The binder covered a surface of the target made up mainly of helices, together with adjoining loops and strand residues. The target was a DRBM domain-containing protein from Trametes, and the sequence used may represent a single domain of it. The binder was a helical minibinder of 82 residues.

Target sequence: MPRYLVELNNYLQKQGQSSALGWTESQTGAGNNILWTMTCKLNGEVMGSATAHQKGAAKEEAARQTLVTLGLLAEGGSAQ

Starting design: SEEEYQAELNKLKAAIKELIREKVEEYRAKGPKDPKKRKRIIDMVSYILNLLDNLDDDSESNEELIEQIEEAVIEFIELIED

This is the structural model for those sequences.
Amino acid sequence: MPRYLVELNNYLQKQGQSSALGWTESQTGAGNNILWTMTCKLNGEVMGSATAHQKGAAKEEAARQTLVTLGLLAEGGSAQ
Amino acid sequence: SEEEYQAELNKLKAAIKELIREKVEEYRAKGPKDPKKRKRIIDMVSYILNLLDNLDDDSESNEELIEQIEEAVIEFIELIED
């Protein structure tokens, strides 16, 4: 499940930039209806952000978006 | 059980963090160091800590992360001892 997270962490490690990675998390809703929003930042710059019912799923999608933003993954087509 | 799995994960995380602390202290006690090696150590610590944070996020898919963490810890120890 955390394949994009693994790929992102590996890329940053190879670039010597693991310390640049940051995450913010927030949640909306209450009780049993909580949604998680995870935002991936590099040196404080937002690179990807996603919302899901599980924190891990949101983080994985945000990592995917981050890889697209970095040009490491070709998939960004929904905006076109 | 899920509770037993989480307890084992927490023990693993605590053990790795303590190991990192111990090895960083050993490195600092050995005196002046190559700046390139020091930067590499800092980056590897950040990498391992980032991976440990991912374990908190999704317990159902941690197996690949655990393997990656184990490999990184071995490399980190070798870097300190080199």
């Amino acid at each position: 499940m955390p394949r994009y997270l693994v790929e992102l962490n590996n890329y940053l490690q190879k670039q010597g930039q693991s310390s640049a990675l940051g995450w913010t998390e927030s949640q909306t809703g209450a009780g049993n209806n909580i949604l998680w929003t995870m935002t991936c930042k590099l040196n404080g710059e937002v690179m990807g952000s996603a919302t899901a019912h599980q924190k891990g799923a949101a983080k994985e999608e945000a990592a995917r978006q981050t890889l697209v933003t970095l040009g490491l993954l070709a998939e960004g087509g929904s905006a076109q | 059980s899920e509770e037993e799995y989480q307890a084992e994960l927490n023990k693993l995380k605590a053990a790795i963090k303590e190991l990192i602390r111990e090895k960083v202290e050993e490195y600092r006690a050995k005196g002046p160091k190559d700046p390139k090696k020091r930067k590499r150590i800092i980056d590897m610590v950040s990498y391992i800590l980032n991976l440990l944070d991912n374990l908190d996020d999704d317990s159902e898919s941690n197996e690949e992360l655990i393997e990656q963490i184990e490999e990184a810890v071995i490399e980190f120890i070798e870097l300190i001892e080199d």

All structures were predicted, and every binding outcome was computed from those models rather than measured.

In the starting model, the binder's second helix lay across the site. At one end, its K39 and D43 hydrogen-bonded to the target backbone at G16 and S18, respectively. In the middle, binder S46, Y47, N50 and L51 met a patch formed by target N9, N10, Q13, S18, S19 and L21. Further along, binder N54 and D57 reached target K59. Near the target's N-terminus, binder loop residue S61 rested on M1, and E64 of the third helix formed a salt bridge with R3. Each mutant was made from, and compared with, the best design up to that point, termed the working design.

In terms of predicted binding, D43→T was a step backward from the starting design. The aspartate, in the second helix, had packed against target G16 and S18 and hydrogen-bonded to the backbone of S18. With threonine, the complex could not be modelled with confidence. A carboxylate is a good acceptor for exposed backbone NH groups, and the neutral, β-branched threonine may have been unable to take over that role. Aspartate was retained.

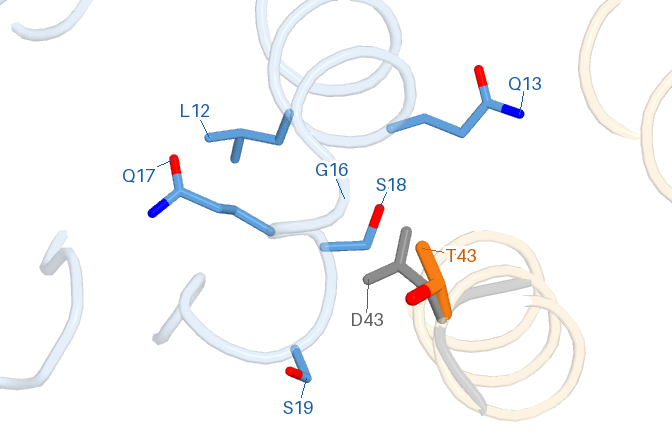
Binder D43→T laid onto the earlier pose near target G16, Q17 and S18, with the old side chain in gray, the new one in orange and target residues in blue. Only one of the repeated predictions is pictured each time, with dashes for its possible hydrogen bonds; the text follows the consensus of the predictions, so the two can differ.

The paired changes Y47→S and L51→V were predicted to be unfavorable for binding. These positions lay one turn apart on the second helix, where Y47 had packed against target N9 and Q13 and hydrogen-bonded to N10, and L51 had also leaned on N9. The mutant had no reliable placement on the target. Shortening both side chains plausibly left N9 uncovered, although the loss could not be assigned to either change alone. Neither was kept.

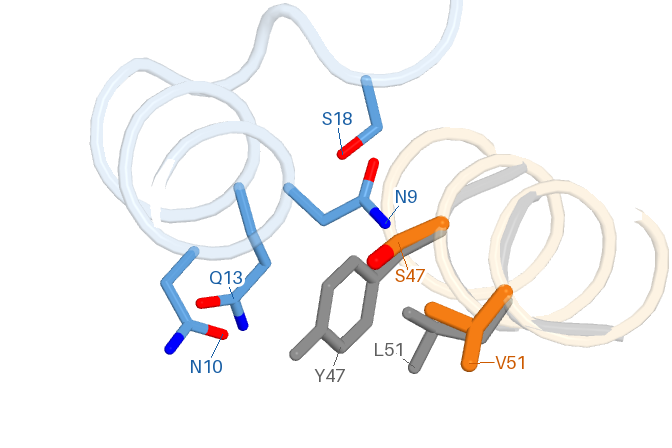
Binder Y47→S and L51→V laid onto the earlier pose, beside target N9, N10, Q13 and S18.

M44→K improved the computed affinity for the target. Methionine at this second-helix position had only grazed target Q13, whereas lysine formed a hydrogen bond with it. Both side chains are long and flexible, but lysine ends in an amino group that can donate to a glutamine's amide oxygen, which probably made it the better partner for this polar spot. The mutant became the working design.

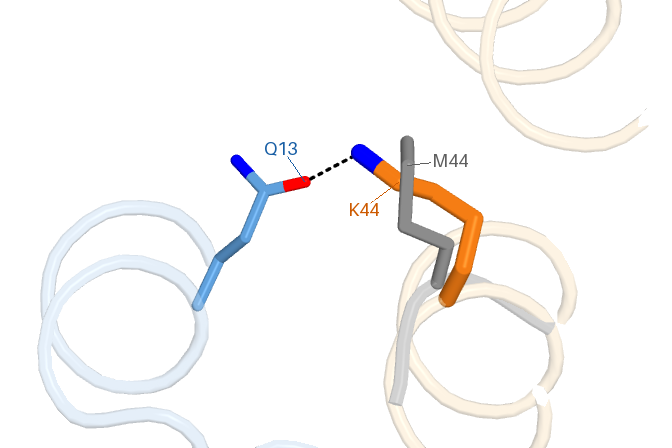
Binder M44→K next to target Q13.

With N50→S, modelled binding fell far below that of the working design. In the middle of the second helix, the asparagine had hydrogen-bonded to the backbone of target S18 while packing against L21. No trustworthy binding mode emerged for the mutant. Serine can also form hydrogen bonds, but it is shorter, and its hydroxyl may not have reached the backbone or filled the space beside L21. The change was discarded.

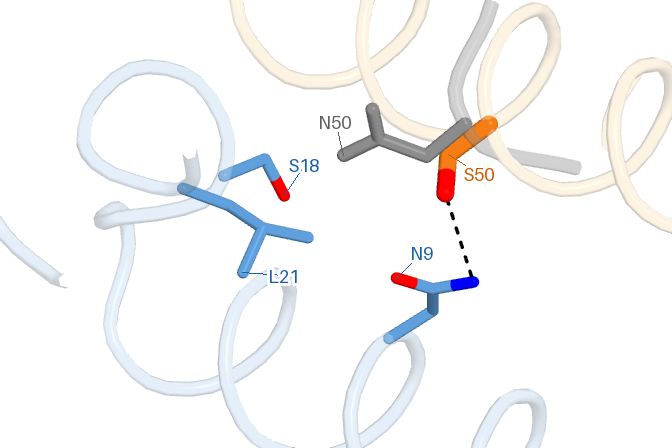
Binder N50→S with target N9, S18 and L21.

Y47→H was strongly unfavorable for predicted binding. The tyrosine's packing on target N9 and Q13 and its hydrogen bond to N10 gave way to an uncertain model of the complex. Histidine is aromatic and capable of hydrogen bonding, but its ring is smaller and its polar atoms sit closer to the main chain. It probably could not cover the same surface and also reach N10. Tyrosine stayed in place.

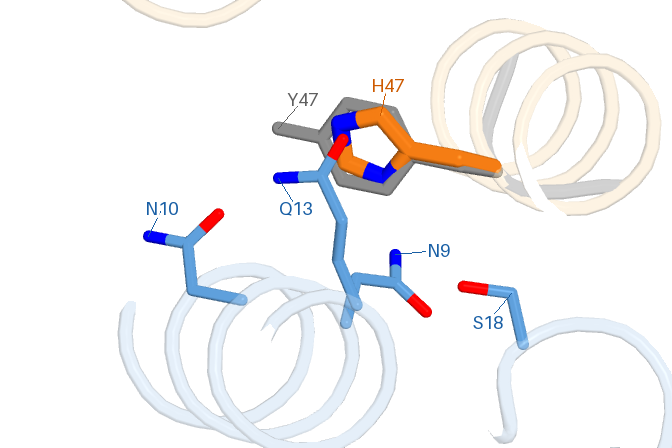
Binder Y47→H laid onto the earlier pose, among target N9, N10, Q13 and S18.

Together, N50→D and L65→K greatly weakened the expected affinity. Binder L65, in the third helix, had made no consistent contact with the target, while N50 had engaged the S18 backbone and L21. The mutant could not be docked convincingly. Aspartate has nearly the shape of asparagine but carries a charge and lacks the amide NH₂, so it would be a poor substitute if N50 donated to a backbone carbonyl. This mutant did not separate that possibility from an effect of the lysine, and both changes were dropped.

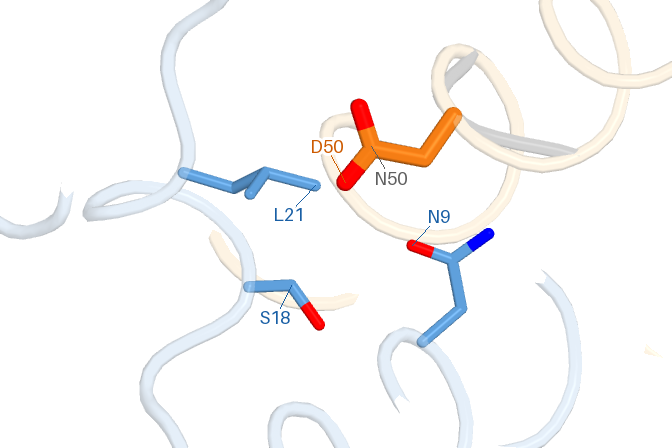
Binder N50→D laid onto the earlier pose, near target N9, S18 and L21.

In terms of computed binding, E64→V was neither a clear gain nor a clear loss. The salt bridge between this third-helix glutamate and target R3, seen at the start, was not evident in the working design, where E64 only brushed target M1. Valine made no lasting contact. Exchanging one marginal interaction for none apparently mattered little, and the working design was left as it was.

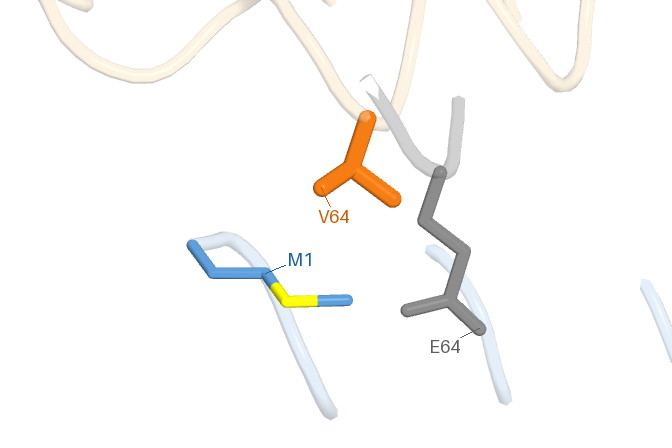
Binder E64→V and target M1.

Q68→M was predicted to be favorable for binding. One turn further along the third helix, glutamine had been in only glancing contact with target V6 and N10. Methionine packed against V6. A flexible, nonpolar side chain of similar length suits an exposed valine better than an amide does, so the gain probably reflected improved hydrophobic contact. This change was carried forward alongside K44.

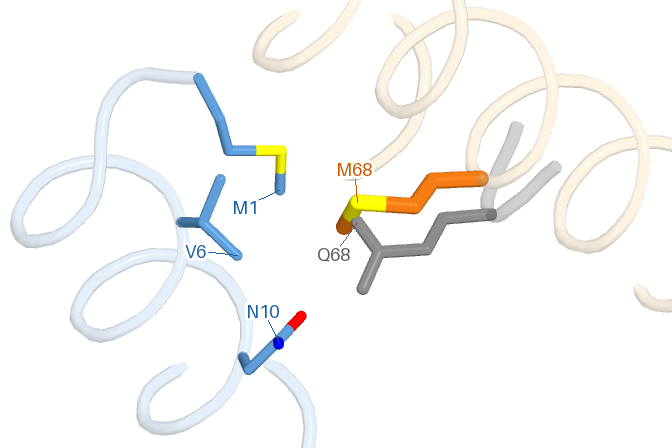
Binder Q68→M with target M1, V6 and N10.

The combination of N50→G and D57→Q sharply lowered the modelled affinity. In the working design, N50 had bonded to the target's S18 backbone and touched L21, and D57, later in the same helix, had packed against target K59 and formed a salt bridge with it. The mutant's position on the target was poorly defined. Glycine removes the side chain and tends to destabilize helices, while glutamine removes the charge that complemented K59. Either or both could have been responsible, and neither was adopted.

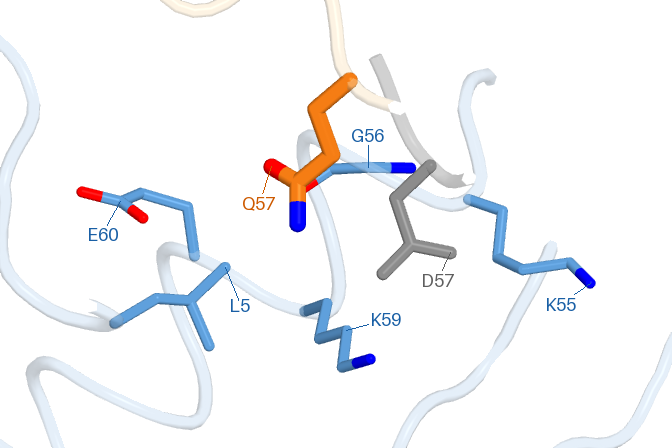
Binder D57→Q near target K55, G56 and K59.

For predicted binding, E64→D was a step backward from the working design. In the model containing M68, the glutamate packed against target M1, and the shorter aspartate scarcely reached it. Because valine had been tolerated here in the previous working design, this small loss of contact was not a convincing explanation by itself. Aspartate's low helix propensity may have contributed. Glutamate was kept.

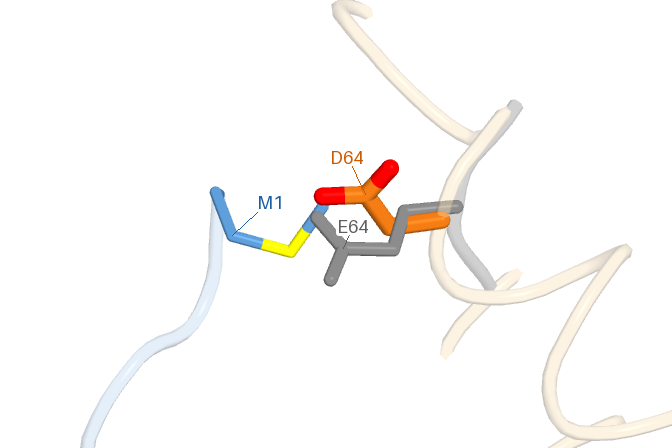
Binder E64→D beside target M1.

Y47→H combined with M68→R was highly unfavorable for computed binding. The changes replaced the tyrosine that had engaged target N9, N10 and Q13 and the methionine that had rested on V6, and no dependable complex was obtained. A charged arginine would be an unlikely match for valine. However, Y47→H alone had already caused a large predicted loss, so little could be concluded about position 68. The mutant was set aside.

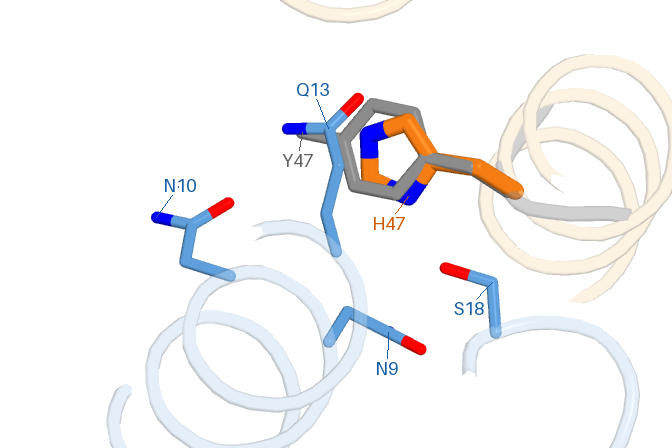
Binder Y47→H laid onto the earlier pose, with target N9, N10, Q13 and S18.

L65→K, on its own, weakened the predicted affinity. Neither leucine nor lysine held a steady contact with the target, so the contacts did not explain the result. An indirect effect on the seating of the third helix was possible. The loss was smaller than that of the earlier mutant that also carried N50→D, which suggested that the aspartate had contributed there, although the working designs differed. Leucine was retained.

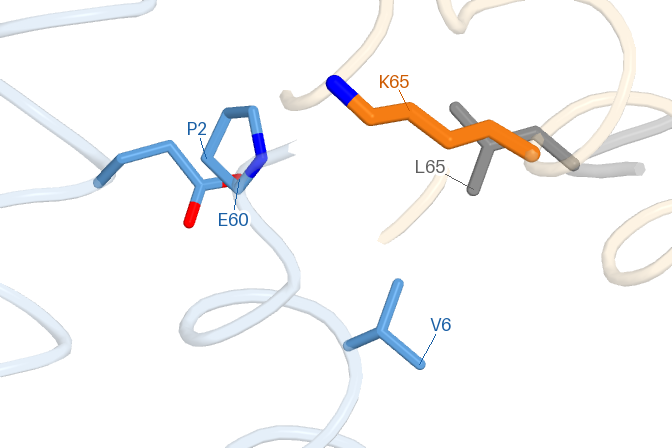
Binder L65→K with target P2, V6 and E60.

Y47→K was a large step backward in modelled binding. The contacts of tyrosine with target N9, N10 and Q13 were replaced by no confidently predicted arrangement. Lysine is long and can donate hydrogen bonds, but it lacks a broad, rigid face to lay against the amides of N9 and Q13. The chemistry that had suited position 44 apparently did not transfer one turn along the helix, and the change was rejected.

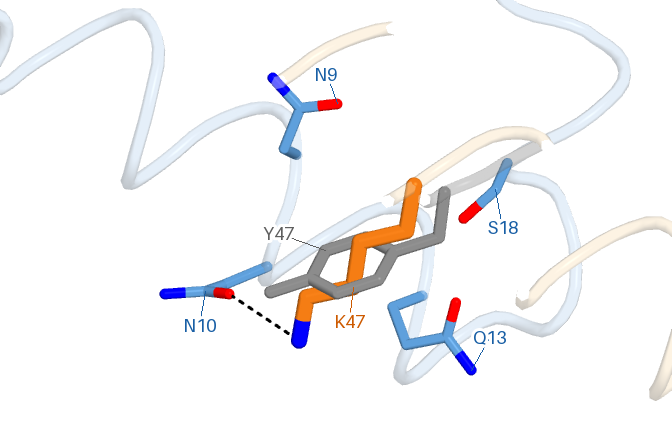
Binder Y47→K among target N9, N10, Q13 and S18.

Y47→G was likewise predicted to be very unfavorable for binding. Glycine left no side chain to pack on target N9 and Q13 or bond to N10, and the binder's placement was again uncertain. Taken with the histidine and lysine mutants, this suggested that the site depended on the combination of a large ring and a distal hydroxyl. The working design kept Y47.

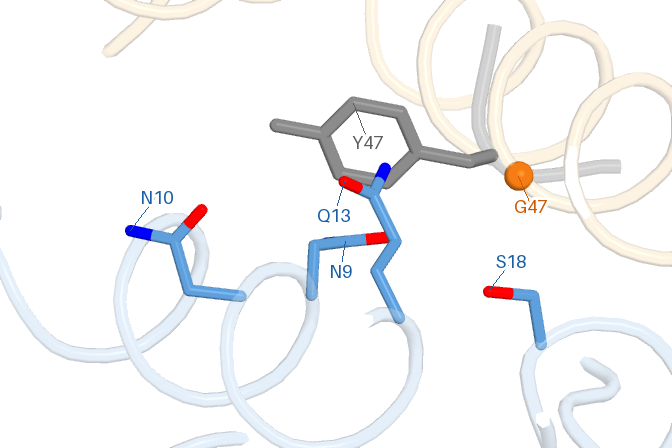
Binder Y47→G with target N9, N10, Q13 and S18.

N54→D improved the expected affinity for the target. In the working design, this second-helix asparagine had hydrogen-bonded to target K59. Aspartate formed a salt bridge with K59, hydrogen-bonded to target N9 and packed against L5. Nearby, the backbone of binder D53 gained a hydrogen bond to K59, while binder D57 lost its salt bridge to that lysine. Adding a negative charge with little alteration in shape probably allowed position 54 to hold K59 more firmly while also accepting a bond from N9. The mutant became the working design.

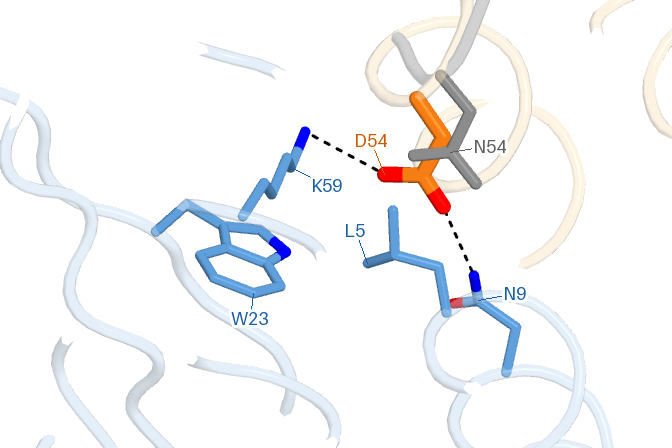
Binder N54→D with target L5, N9, W23 and K59.

In terms of predicted binding, D53→S with N62→D was an improvement over the working design. Binder D53 had hydrogen-bonded to target K59 through its backbone, and S53 also formed a hydrogen bond with that lysine. Position 62, in a binder loop, had no persistent target contact before or after. Elsewhere, binder D57 gained packing and a salt bridge with target K55 but came close to the like-charged target E25, and binder L65 lost a contact it had by then made with target P2. The new pairing with K55 may have outweighed these costs, but neither change could be credited individually. Both were kept.

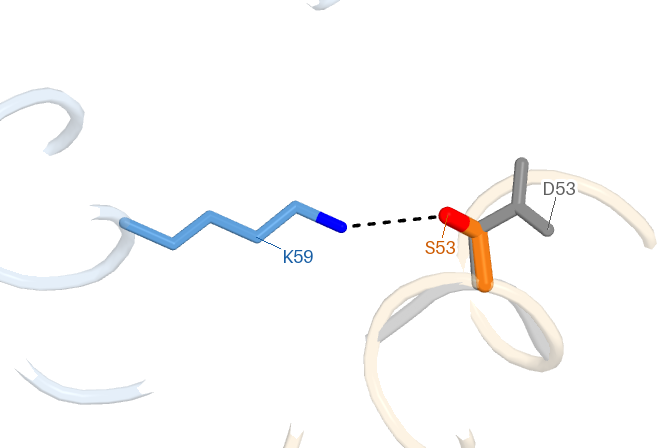
Binder D53→S next to target K59.

This mutant was the best design overall, carrying M44→K, D53→S, N54→D, N62→D and Q68→M. Its predicted binding was far better than that of the starting design, and its interface was modelled with confidence. In that model, binder D57 formed salt bridges with both K55 and K59 of the target and a backbone-to-backbone hydrogen bond with G56.

Final design: SEEEYQAELNKLKAAIKELIREKVEEYRAKGPKDPKKRKRIIDKVSYILNLLSDLDDDSESDEELIEMIEEAVIEFIELIED

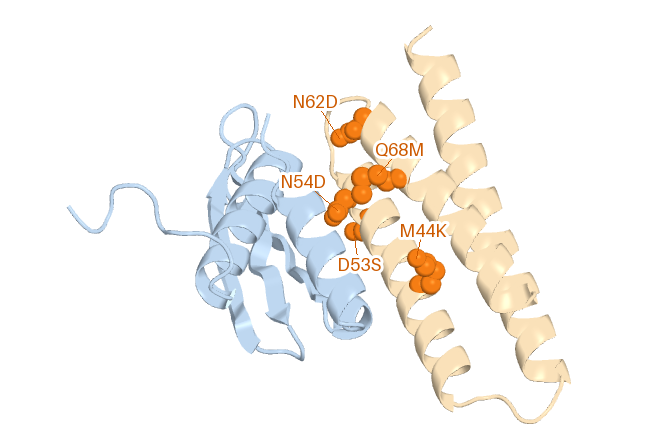
The final complex, with the target in pale blue, the binder in pale orange and side chains that differ from the start as orange spheres.

Overall, the predictions favored a binder helix whose side chains matched the largely polar surface of this target in both reach and chemistry. At the center, they favored tyrosine at binder position 47, covering target N9 and Q13 and bonding to N10, and asparagine at 50, meeting the S18 backbone and L21. Aspartate was preferred to threonine at 43, facing the backbone of target Q17 and S18. Binder K39, S46 and L51 supported this region, although none was varied alone.

Around that center, the models favored a long hydrogen-bond donor at binder position 44 for target Q13, a flexible nonpolar residue at 68 for target V6, and a carboxylate at 54 for target K59 and N9. Aspartate at 57 complemented target K55 and K59, though it lay near the acidic E25, and S53 and D62 were supported only as a pair. The predictions argued most strongly against smaller or charged replacements at binder positions 47 and 50, and also against aspartate at 64 and lysine at 65, even though those positions had little contact with the target.